# Shaping a minibinder against FlaF

The target was the flagellar biosynthesis regulatory protein FlaF from Magnetospirillum.

Target sequence: MTVNAYDQTQRDMSTGRAVEARALSRCAIALNDAMTSKEPEALYDAVSLNYRLWLLFYSEIEKNQVDLPPQIRNNVIALASYVVSSAPRAFSGETKVLETLININRNIAAGLMETPPGAAKAAPATQPGEQVPFQSTMA

Starting binder: QNPLINNAELQKRSARIWASSITPEAQRKRAKKIRKLFGEVDDDDDDDDDDEELALEFLALNA

Folding the sequences together gives this model.
């Protein structure tokens, strides 16, 4: 199935931070599995992966001097700070910290995949069952 | 501490605004860094020195 031209036409709407959102979701799944199993290797892998992902986010925000409102910049940095400072407790399997990390990752992933408030562009609408894009009644 | 840590709606709102901040030239670099992190590409070292310096500074402020 060749969809390359289709993807390029929609690059603004489908390629923003979807990679980050998927990474956050994968980390949330790994954290949840590790929290449930309490296996030391699973905790180490999941917490380390999540910690390093958030360091990448921090680095991008510090290097990328874009039009990010200071409140939002500070919010993302505060989340990264929590991830870093809570890591020892997460490595030890503390359920409350792991639940907080899972929730943060899921919430940020969800927000990254939502349509921004001031940029409601022609995003593809996805429906259950048949793939019928561009339904005006669904807007 | 910071109420943001447990506020799902504020987290989602912050992420929506953050999502609009990406530049086109940074997209591909970000995807590569993330793939490297997940073990899909581990030979790429284009951006490692900037990331390491920022991470060390961040750790010092939060340790």
């Amino acid at each position: 199935m060749t969809v390359n031209a289709y993807d390029q036409t929609q690059r603004d709407m489908s390629t923003g931070r979807a990679v980050e959102a998927r990474a956050l979701s994968r980390c949330a799944i790994a954290l949840n599995d590790a929290m449930t199993s309490k296996e030391p290797e699973a905790l180490y892998d999941a917490v380390s992966l999540n910690y390093r992902l958030w360091l990448l986010f921090y680095s991008e925000i510090e290097k990328n001097q874009v039009d990010l409102p200071p409140q939002i910049r500070n919010n993302v940095i505060a989340l990264a700070s929590y991830v870093v400072s809570s890591a020892p407790r997460a490595f030890s399997g503390e359920t409350k910290v792991l639940e907080t990390l899972i929730n943060i990752n899921r919430n940020i992933a969800a927000g990254l995949m939502e349509t921004p408030p001031g940029a409601a562009k022609a995003a593809p609408a996805t429906q259950p069952g048949e793939q019928v894009p561009f339904q005006s009644t669904m807007a | 501490q910071n109420p943001l840590i447990n506020n799902a709606e504020l987290q989602k709102r912050s992420a929506r605004i953050w999502a609009s901040s990406i530049t086109p030239e940074a997209q591909r670099k970000r995807a590569k860094k993330i793939r490297k992190l997940f073990g899909e590409v581990d030979d790429d070292d284009d951006d490692d020195d900037d990331d390491e310096e920022l991470a060390l500074e961040f750790l010092a402020l939060n340790a």

All structures and binding outcomes described here were computer predictions, not measurements.

## The first two helices

The first mutant changed the binder's tryptophan 18 to tyrosine and glutamine 27 to methionine. Trp18, in helix 1, nestled among FlaF's Phe57, Ile61, Leu68, Val76, Ile108 and Leu112, while Gln27, in helix 2, grazed FlaF's Gly16. The binding outlook was likely neutral. Tyr18 kept only Leu68 and Leu112, but Met27 settled against FlaF's Gly16 and Arg17, perhaps compensating. The starting binder remained the template, the best design so far, which only an improved mutant could replace.

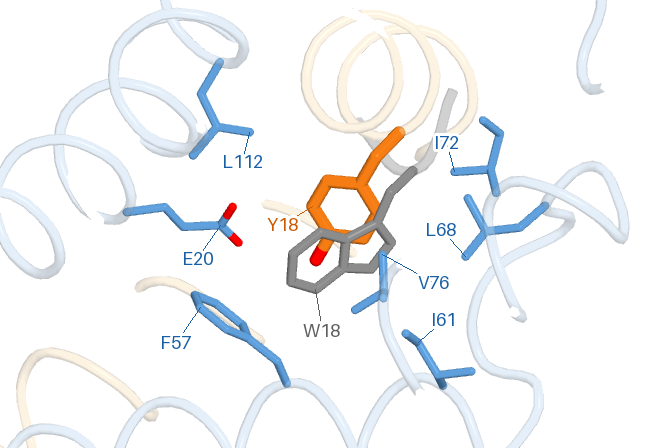
Tryptophan 18 to tyrosine, with the old side chain gray, the new one orange, and FlaF residues including Phe57, Leu68 and Leu112 blue. In every panel, a dashed line is a polar contact in that particular model; the text goes by what most predictions agree on, which may be fewer bonds.

Next came leucine 10 to proline, serine 14 to alanine and arginine 16 to tryptophan in helix 1, with aspartate 51 to valine in helix 3. Leu10 skimmed FlaF's Asn75, Ser14 hydrogen-bonded to it, and Arg16 and Asp51 formed salt bridges with FlaF's Glu114 and Lys63, respectively. The prediction was a probable impairment. Those polar bonds vanished, and proline may also have strained the helix.

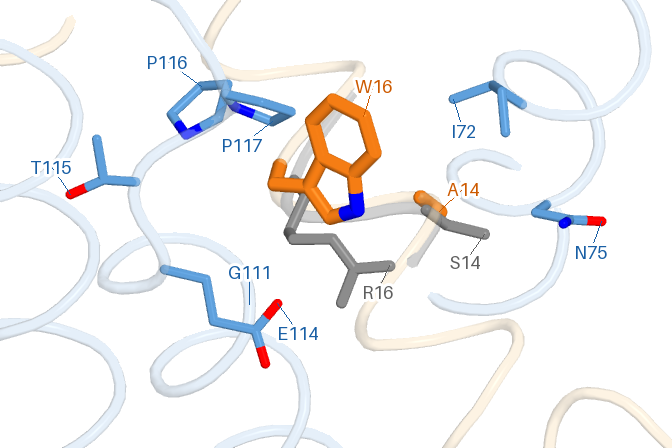
Arginine 16 to tryptophan and serine 14 to alanine, with FlaF's Ile72, Asn75, Glu114 and Pro116.

Isoleucine 34 to valine, arginine 35 to leucine and leucine 37 to valine in helix 2 accompanied alanine 55 to methionine in helix 3. Ile34 touched FlaF's Val19, Glu20 and Leu53, and Leu37 its Leu49, Arg52, Leu53 and Leu56. Arg35 had no steady partner, and Ala55 met only FlaF's Leu55. Relative to the template, the predicted interaction was stronger, and all four mutations were kept. Although the valines touched less, Leu35 reached FlaF's Val19, and Met55 spanned its Leu55, Leu56 and Ser59. This added nonpolar coverage may explain the gain, though no mutation was tested alone.

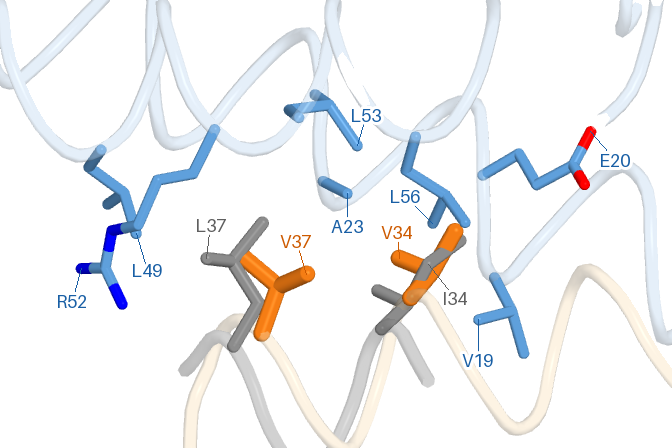
Isoleucine 34 to valine and leucine 37 to valine, with FlaF's Val19, Arg52, Leu53 and Leu56.

Isoleucine 17 to glutamine was paired with leucine 59 to glycine. Ile17, in helix 1, rested on FlaF's Pro69 and Ile72, and Leu59, in helix 3, on its Tyr51, Leu55 and Val84. This was predicted to be a poorer binder than the template. Gln17 kept only Ile72 and Gly59 had no steady contact, suggesting that the lost hydrophobic bulk mattered.

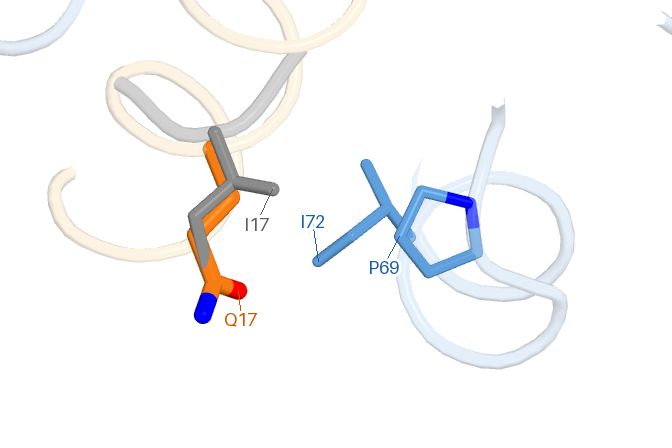
Isoleucine 17 to glutamine, with FlaF's Pro69 and Ile72.

Within helix 1, lysine 12 to glutamine joined alanine 19 to lysine. Lys12 lay against FlaF's Asn107, and Ala19 against its Arg17 and Leu112. The computed outlook was negative. Gln12 hydrogen-bonded to Asn107 and Lys19 to FlaF's backbone, but placing a positive charge beside Arg17 may have outweighed those bonds.

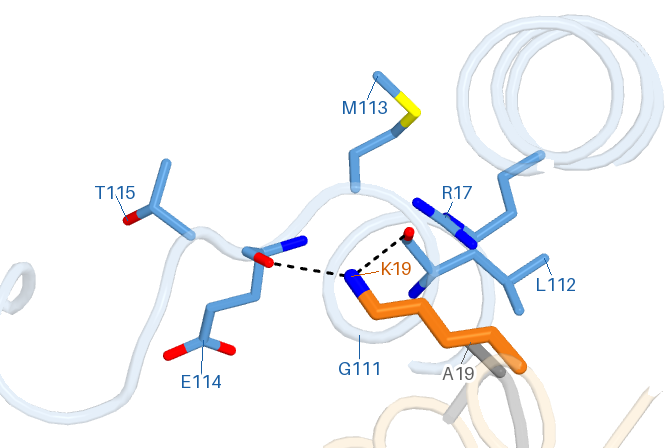
Alanine 19 to lysine, with FlaF's Arg17, Leu112 and Glu114.

Another mutant combined glutamine 11 to asparagine, lysine 12 to leucine, arginine 13 to glutamine and, in helix 2, proline 24 to methionine. Gln11 hydrogen-bonded to FlaF's Asn107, which Lys12 also touched. Arg13 brushed FlaF's Gln71, and Pro24 met its Thr9 and Met13. A large impairment was probable. Asn11 bonded to FlaF's Asn75 instead, Leu12 moved to its Gly111, and Gln13 and Met24 had no steady partners. Losing hold at both helices plausibly contributed.

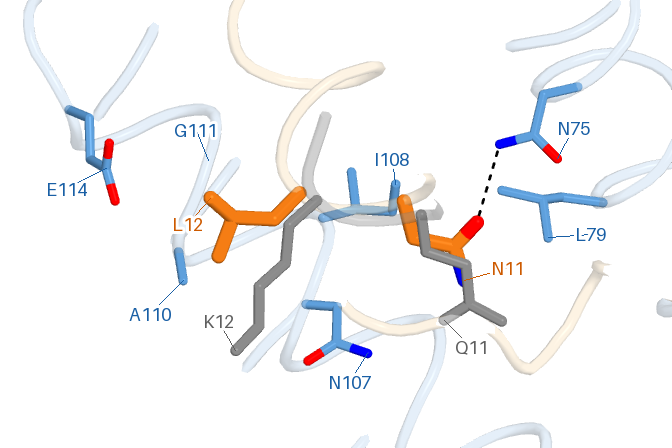
Glutamine 11 to asparagine and lysine 12 to leucine, with FlaF's Asn75, Asn107 and Gly111.

## Helix 3 and its surroundings

Valine 37 to glutamine came with leucine 59 to phenylalanine. Val37 touched FlaF's Arg52, and Leu59 its Tyr51, Leu55 and Val84. The modelled interaction was weaker than the template's. Gln37 still met Arg52, but Phe59 retained only Val84, so a rigid ring may have fitted this patch less well than leucine.

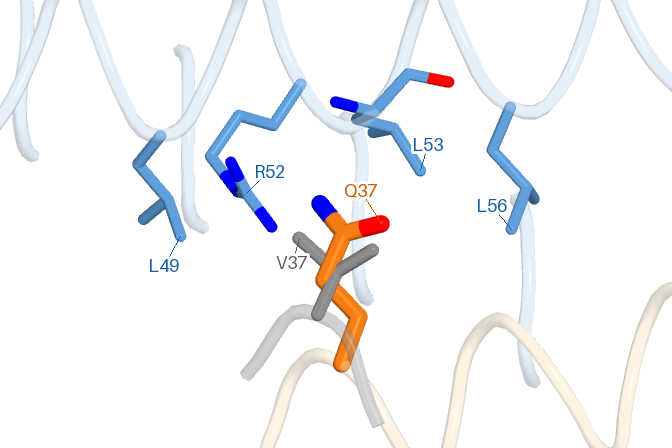
Valine 37 to glutamine, with FlaF's Leu49, Arg52, Leu53 and Leu56.

Asparagine 6 to alanine, in the opening loop, accompanied aspartate 51 to asparagine. Asn6 grazed FlaF's Thr100, while Asp51 paired with its Lys63 but sat near its like-charged Glu60. Predicted binding was on par with the template. Ala6 made no steady contact, and Asn51 hydrogen-bonded to FlaF's Ser59, Glu60 and Lys63. Removing an attraction and a repulsion together may have evened out.

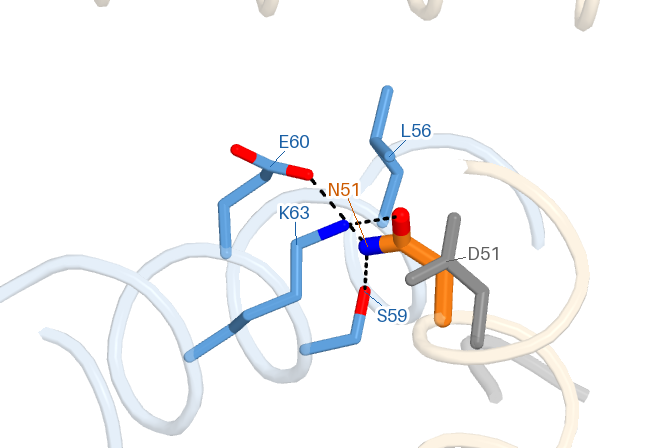
Aspartate 51 to asparagine, with FlaF's Ser59, Glu60 and Lys63.

Alanine 8 to glutamine, in helix 1, was tried with aspartate 51 to tyrosine. Ala8 lay just within reach of FlaF's Asn107, and Asp51 held its salt bridge. The outlook was likely neutral. Gln8 leaned on Asn107, Tyr51 found no partner, and the binder's Met55 shifted to FlaF's Thr15. The salt bridge appeared dispensable, although the altered pose complicated that reading.

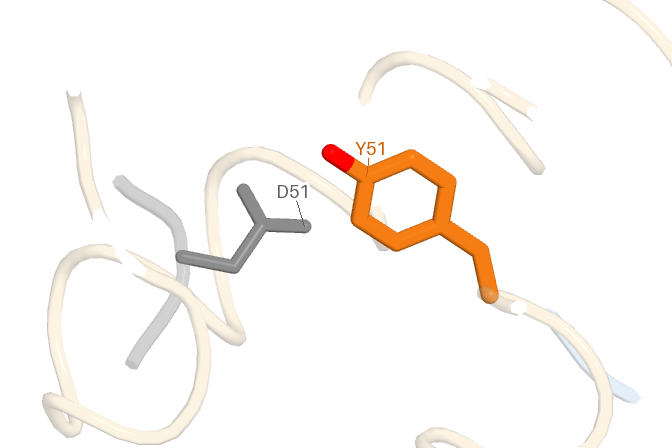
Aspartate 51 to tyrosine, with the old binder laid onto the new pose and no FlaF residue close enough to draw.

Leucine 35 to valine was combined with asparagine 62 to threonine. Leu35 touched FlaF's Val19, and Asn62, at the end of helix 3, hydrogen-bonded to its Ser81. The result was a probable wash. Val35 scarcely reached Val19, while Thr62 bonded to FlaF's Arg22. Helix 3 seemed to have found a different, comparable resting place.

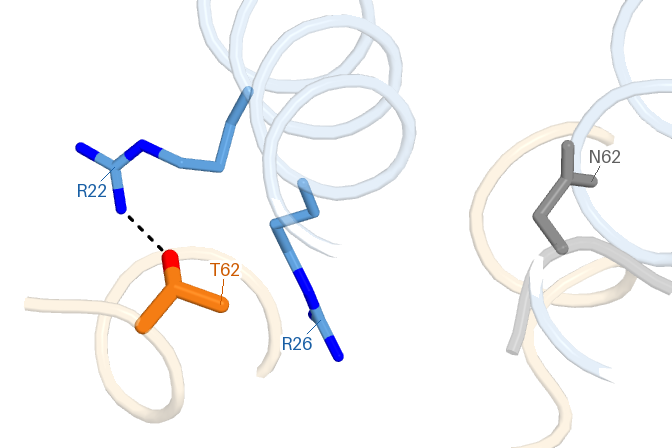
Asparagine 62 to threonine, with FlaF's Arg22 and Arg26 and the old binder laid onto the new pose.

## Around FlaF's Arg17 and Glu20

The next mutations were isoleucine 17 to serine, alanine 19 to aspartate, leucine 35 to isoleucine and valine 37 to glutamate. On FlaF, the old residues touched Pro69 and Ile72, Arg17 and Leu112, Val19, and Arg52, respectively. The predicted interaction was far weaker than the template's. Asp19 and Glu37 gained salt bridges to FlaF's Arg17 and Arg52, and Ile35 kept Val19, but Ser17 lost Pro69. The new charge pairs may not have repaid the cost of shedding water and giving up nonpolar contact.

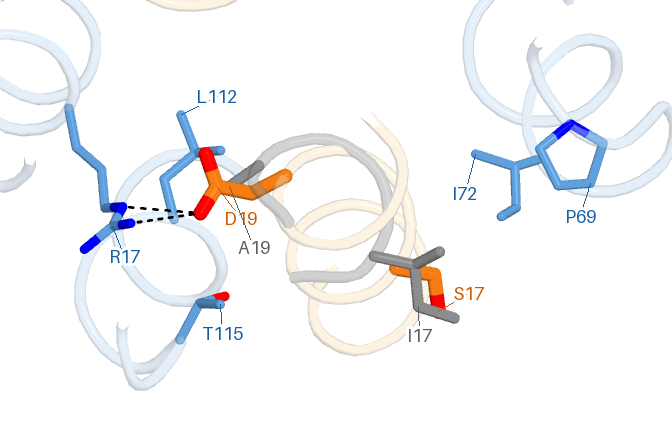
Alanine 19 to aspartate and isoleucine 17 to serine, with FlaF's Arg17, Pro69 and Ile72.

Isoleucine 5 to leucine was paired with glutamine 27 to isoleucine. Ile5, in the opening loop, lay on FlaF's Leu79 and Tyr82, and in this template Gln27 hydrogen-bonded to FlaF's Glu20 and Gly16 backbone. The mutant was expected to bind more poorly. Leu5 lost Leu79, and Ile27 touched FlaF's Met13, Gly16 and Arg17 without hydrogen bonds. Either loss could have been responsible.

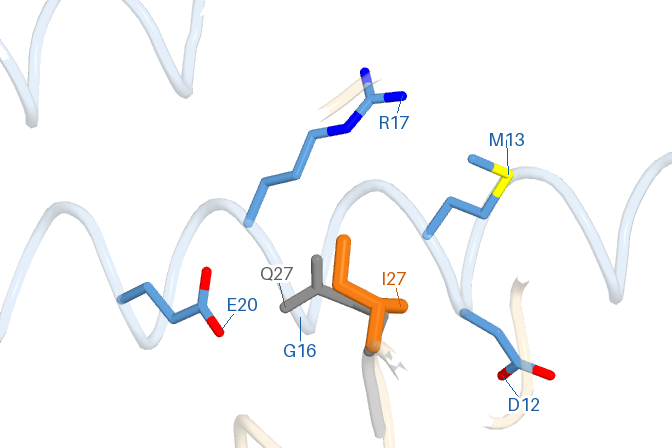
Glutamine 27 to isoleucine, with FlaF's Met13, Gly16, Arg17 and Glu20.

Alanine 15 to leucine, isoleucine 17 to tryptophan, glutamine 27 to asparagine and arginine 28 to glutamine came together. Ala15 sat against FlaF's Ile108, Gly111 and Leu112, Arg28 skimmed its Asp12, and Ile17 and Gln27 had the partners just described. The computed outlook was strongly negative. Leu15 reached FlaF's Val76, which the binder's Trp18 lost, and Asn27 no longer bonded to Glu20. Crowding along helix 1 and a shorter reach at position 27 were plausible causes.

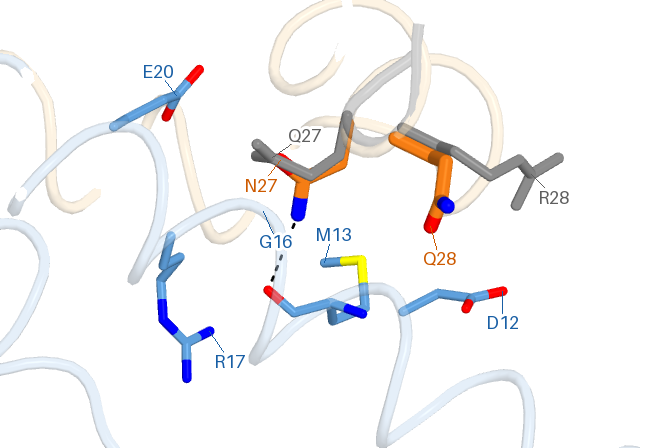
Glutamine 27 to asparagine and arginine 28 to glutamine, with FlaF's Asp12, Met13, Gly16 and Glu20.

Arginine 30 to alanine, in helix 2, accompanied aspartate 47 to leucine in the following loop. Arg30 formed a salt bridge with FlaF's Glu20 and touched its Glu60, while Asp47 brushed its Lys63. An impairment was probable. Ala30 kept only Glu60 and Leu47 had no steady partner, making the lost salt bridge the likelier explanation.

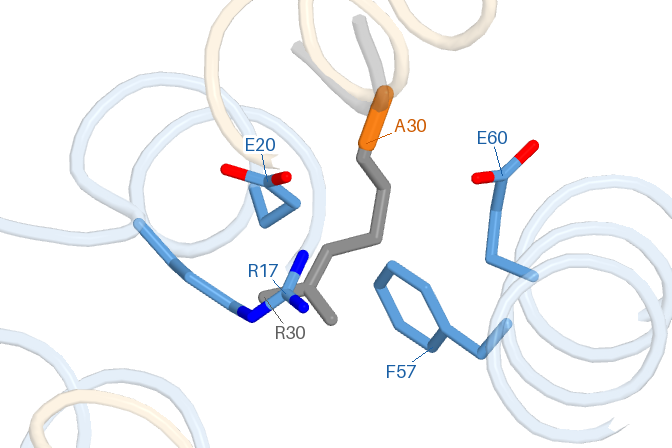
Arginine 30 to alanine, with FlaF's Glu20, Phe57 and Glu60.

Arginine 30 to histidine was then combined with phenylalanine 38 to glycine, phenylalanine 58 to methionine and asparagine 62 to threonine. Arg30 and Asn62 bonded to FlaF's Glu20 and Ser81. Phe38, in helix 2, covered FlaF's Ala23, Arg26 and Leu49, and Phe58, in helix 3, its Leu55, Tyr58, Ala80, Ser81 and Val84. The modelled interaction was far weaker. His30 kept a hydrogen bond to Glu20, but Thr62 lost its bond, Gly38 hardly reached the target and Met58 covered less. Removing both aromatic rings probably contributed.

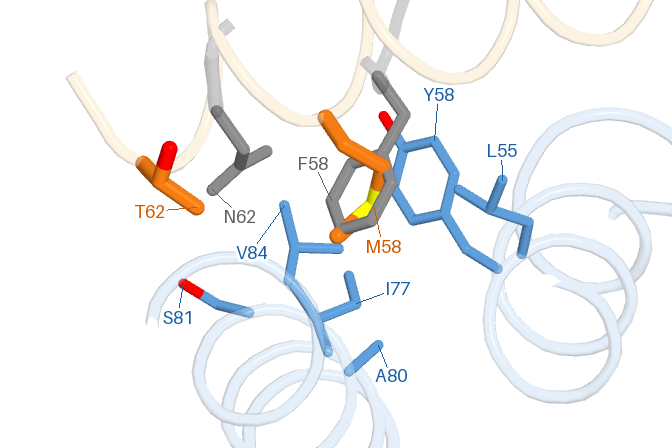
Phenylalanine 58 to methionine and asparagine 62 to threonine, with FlaF's Tyr58, Ser81 and Val84.

## The opening loop and helix 2

Leucine 4 to valine came with alanine 26 to glutamine. Leu4, in the loop, touched FlaF's Asn75 and Leu79, whereas Ala26, in helix 2, had no steady contact. This was predicted to be a better binder, and it became the template. Val4 kept the same partners and Gln26 hydrogen-bonded to FlaF's Asn64. That bond may have helped, but the two mutations were not separated.

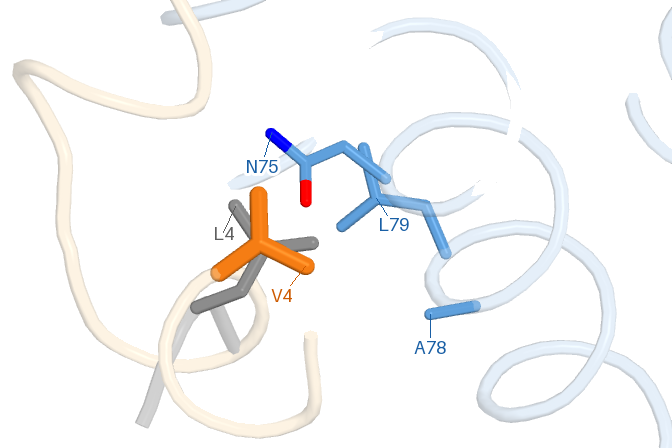
Leucine 4 to valine, with FlaF's Asn75, Ala78 and Leu79.

The new template received valine 4 to glutamate, isoleucine 5 to valine, glutamate 40 to serine and leucine 54 to threonine. Val4 and Ile5 shared FlaF's Leu79, loop residue Glu40 paired with its Arg26, and Leu54, in helix 3, met its Ser59, Glu62 and Lys63. The prediction was a probable impairment. Glu4 and Val5 both left Leu79, while Ser40 and Thr54 lost steady contact, so several losses may have added up.

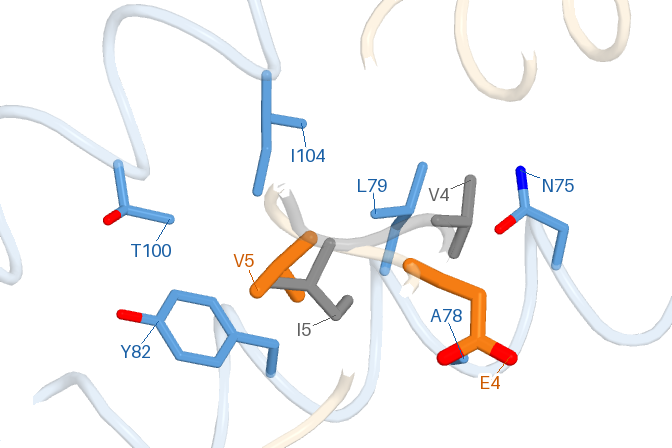
Isoleucine 5 to valine and valine 4 to glutamate, with FlaF's Asn75, Leu79 and Tyr82.

Isoleucine 5 to leucine and glutamine 27 to isoleucine recurred on this template. Ile5 touched FlaF's Ala78, Leu79 and Tyr82, and Gln27 still bonded to its Gly16 and Glu20. The predicted interaction was far weaker. Leu5 kept Leu79 this time, but Ile27 again lacked the hydrogen bonds and now shifted toward FlaF's Leu56, Phe57 and Glu60. The repeated loss suggested that glutamine helped to position helix 2.

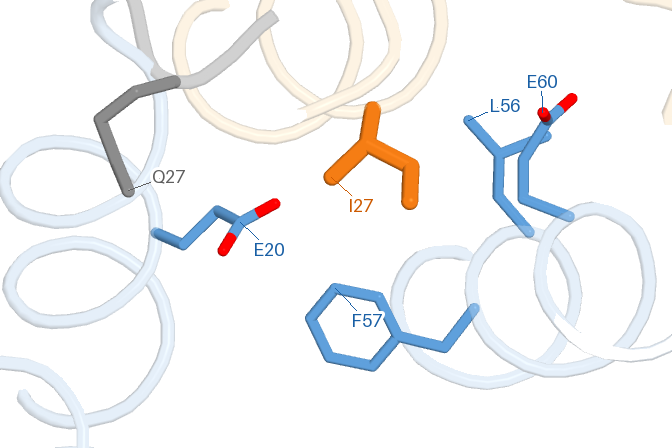
Glutamine 27 to isoleucine, with FlaF's Glu20, Leu56, Phe57 and Glu60 and the old binder laid onto the new pose.

Serine 14 to threonine was paired with phenylalanine 38 to methionine. Ser14 touched FlaF's Ile72 and bonded to its Asn75, while Phe38 covered its Ala23, Arg26 and Leu49. The mutant was expected to bind better than the template, and both mutations were kept. Thr14 preserved the bond and leaned on Asn75, and Met38 added FlaF's Cys27. Flexible methionine may have fitted more closely, though threonine could share the credit.

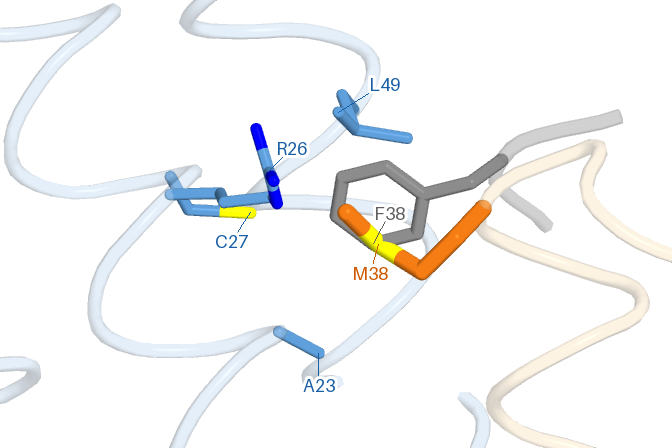
Phenylalanine 38 to methionine, with FlaF's Ala23, Arg26, Cys27 and Leu49.

## The whole interface

That mutant was the best overall, predicted to bind far better than the starting design and with a confidently modelled interface. It carried Val4, Thr14, Gln26, Val34, Leu35, Val37, Met38 and Met55.

Final binder: QNPVINNAELQKRTARIWASSITPEQQRKRAKKVLKVMGEVDDDDDDDDDDEELMLEFLALNA

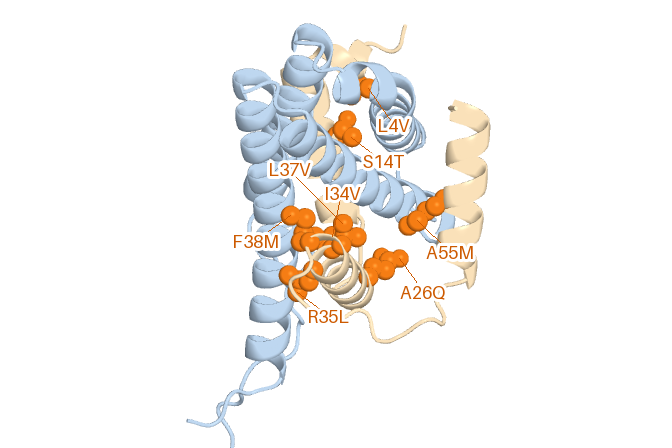
The final complex, with FlaF pale blue, the binder pale orange and side chains that differ from the start as orange spheres.

The predictions favored nonpolar contact spread across the binder: Val4 and Ile5 against FlaF's Leu79, Ile17 and an aromatic residue at 18 in helix 1, Val34, Leu35, Val37 and Met38 in helix 2, and Met55, Phe58 and Leu59 in helix 3. They also favored polar side chains of suitable reach, with Gln11 meeting FlaF's Asn107, a hydroxyl at 14 meeting its Asn75, and Gln27 and Arg30 meeting its Glu20. Binder position 51 was tolerant, and the Gln26 hydrogen bond did not persist in the final model.

Because mutations came in groups, these preferences remained inferences. The predictions disfavored mutants that put bulk or charge at binder positions 15 and 19, replaced Ile17, shortened Gln11 or Gln27, or introduced glycine or proline into the helices. Extra hydrogen bonds and salt bridges did not by themselves ensure better predicted binding.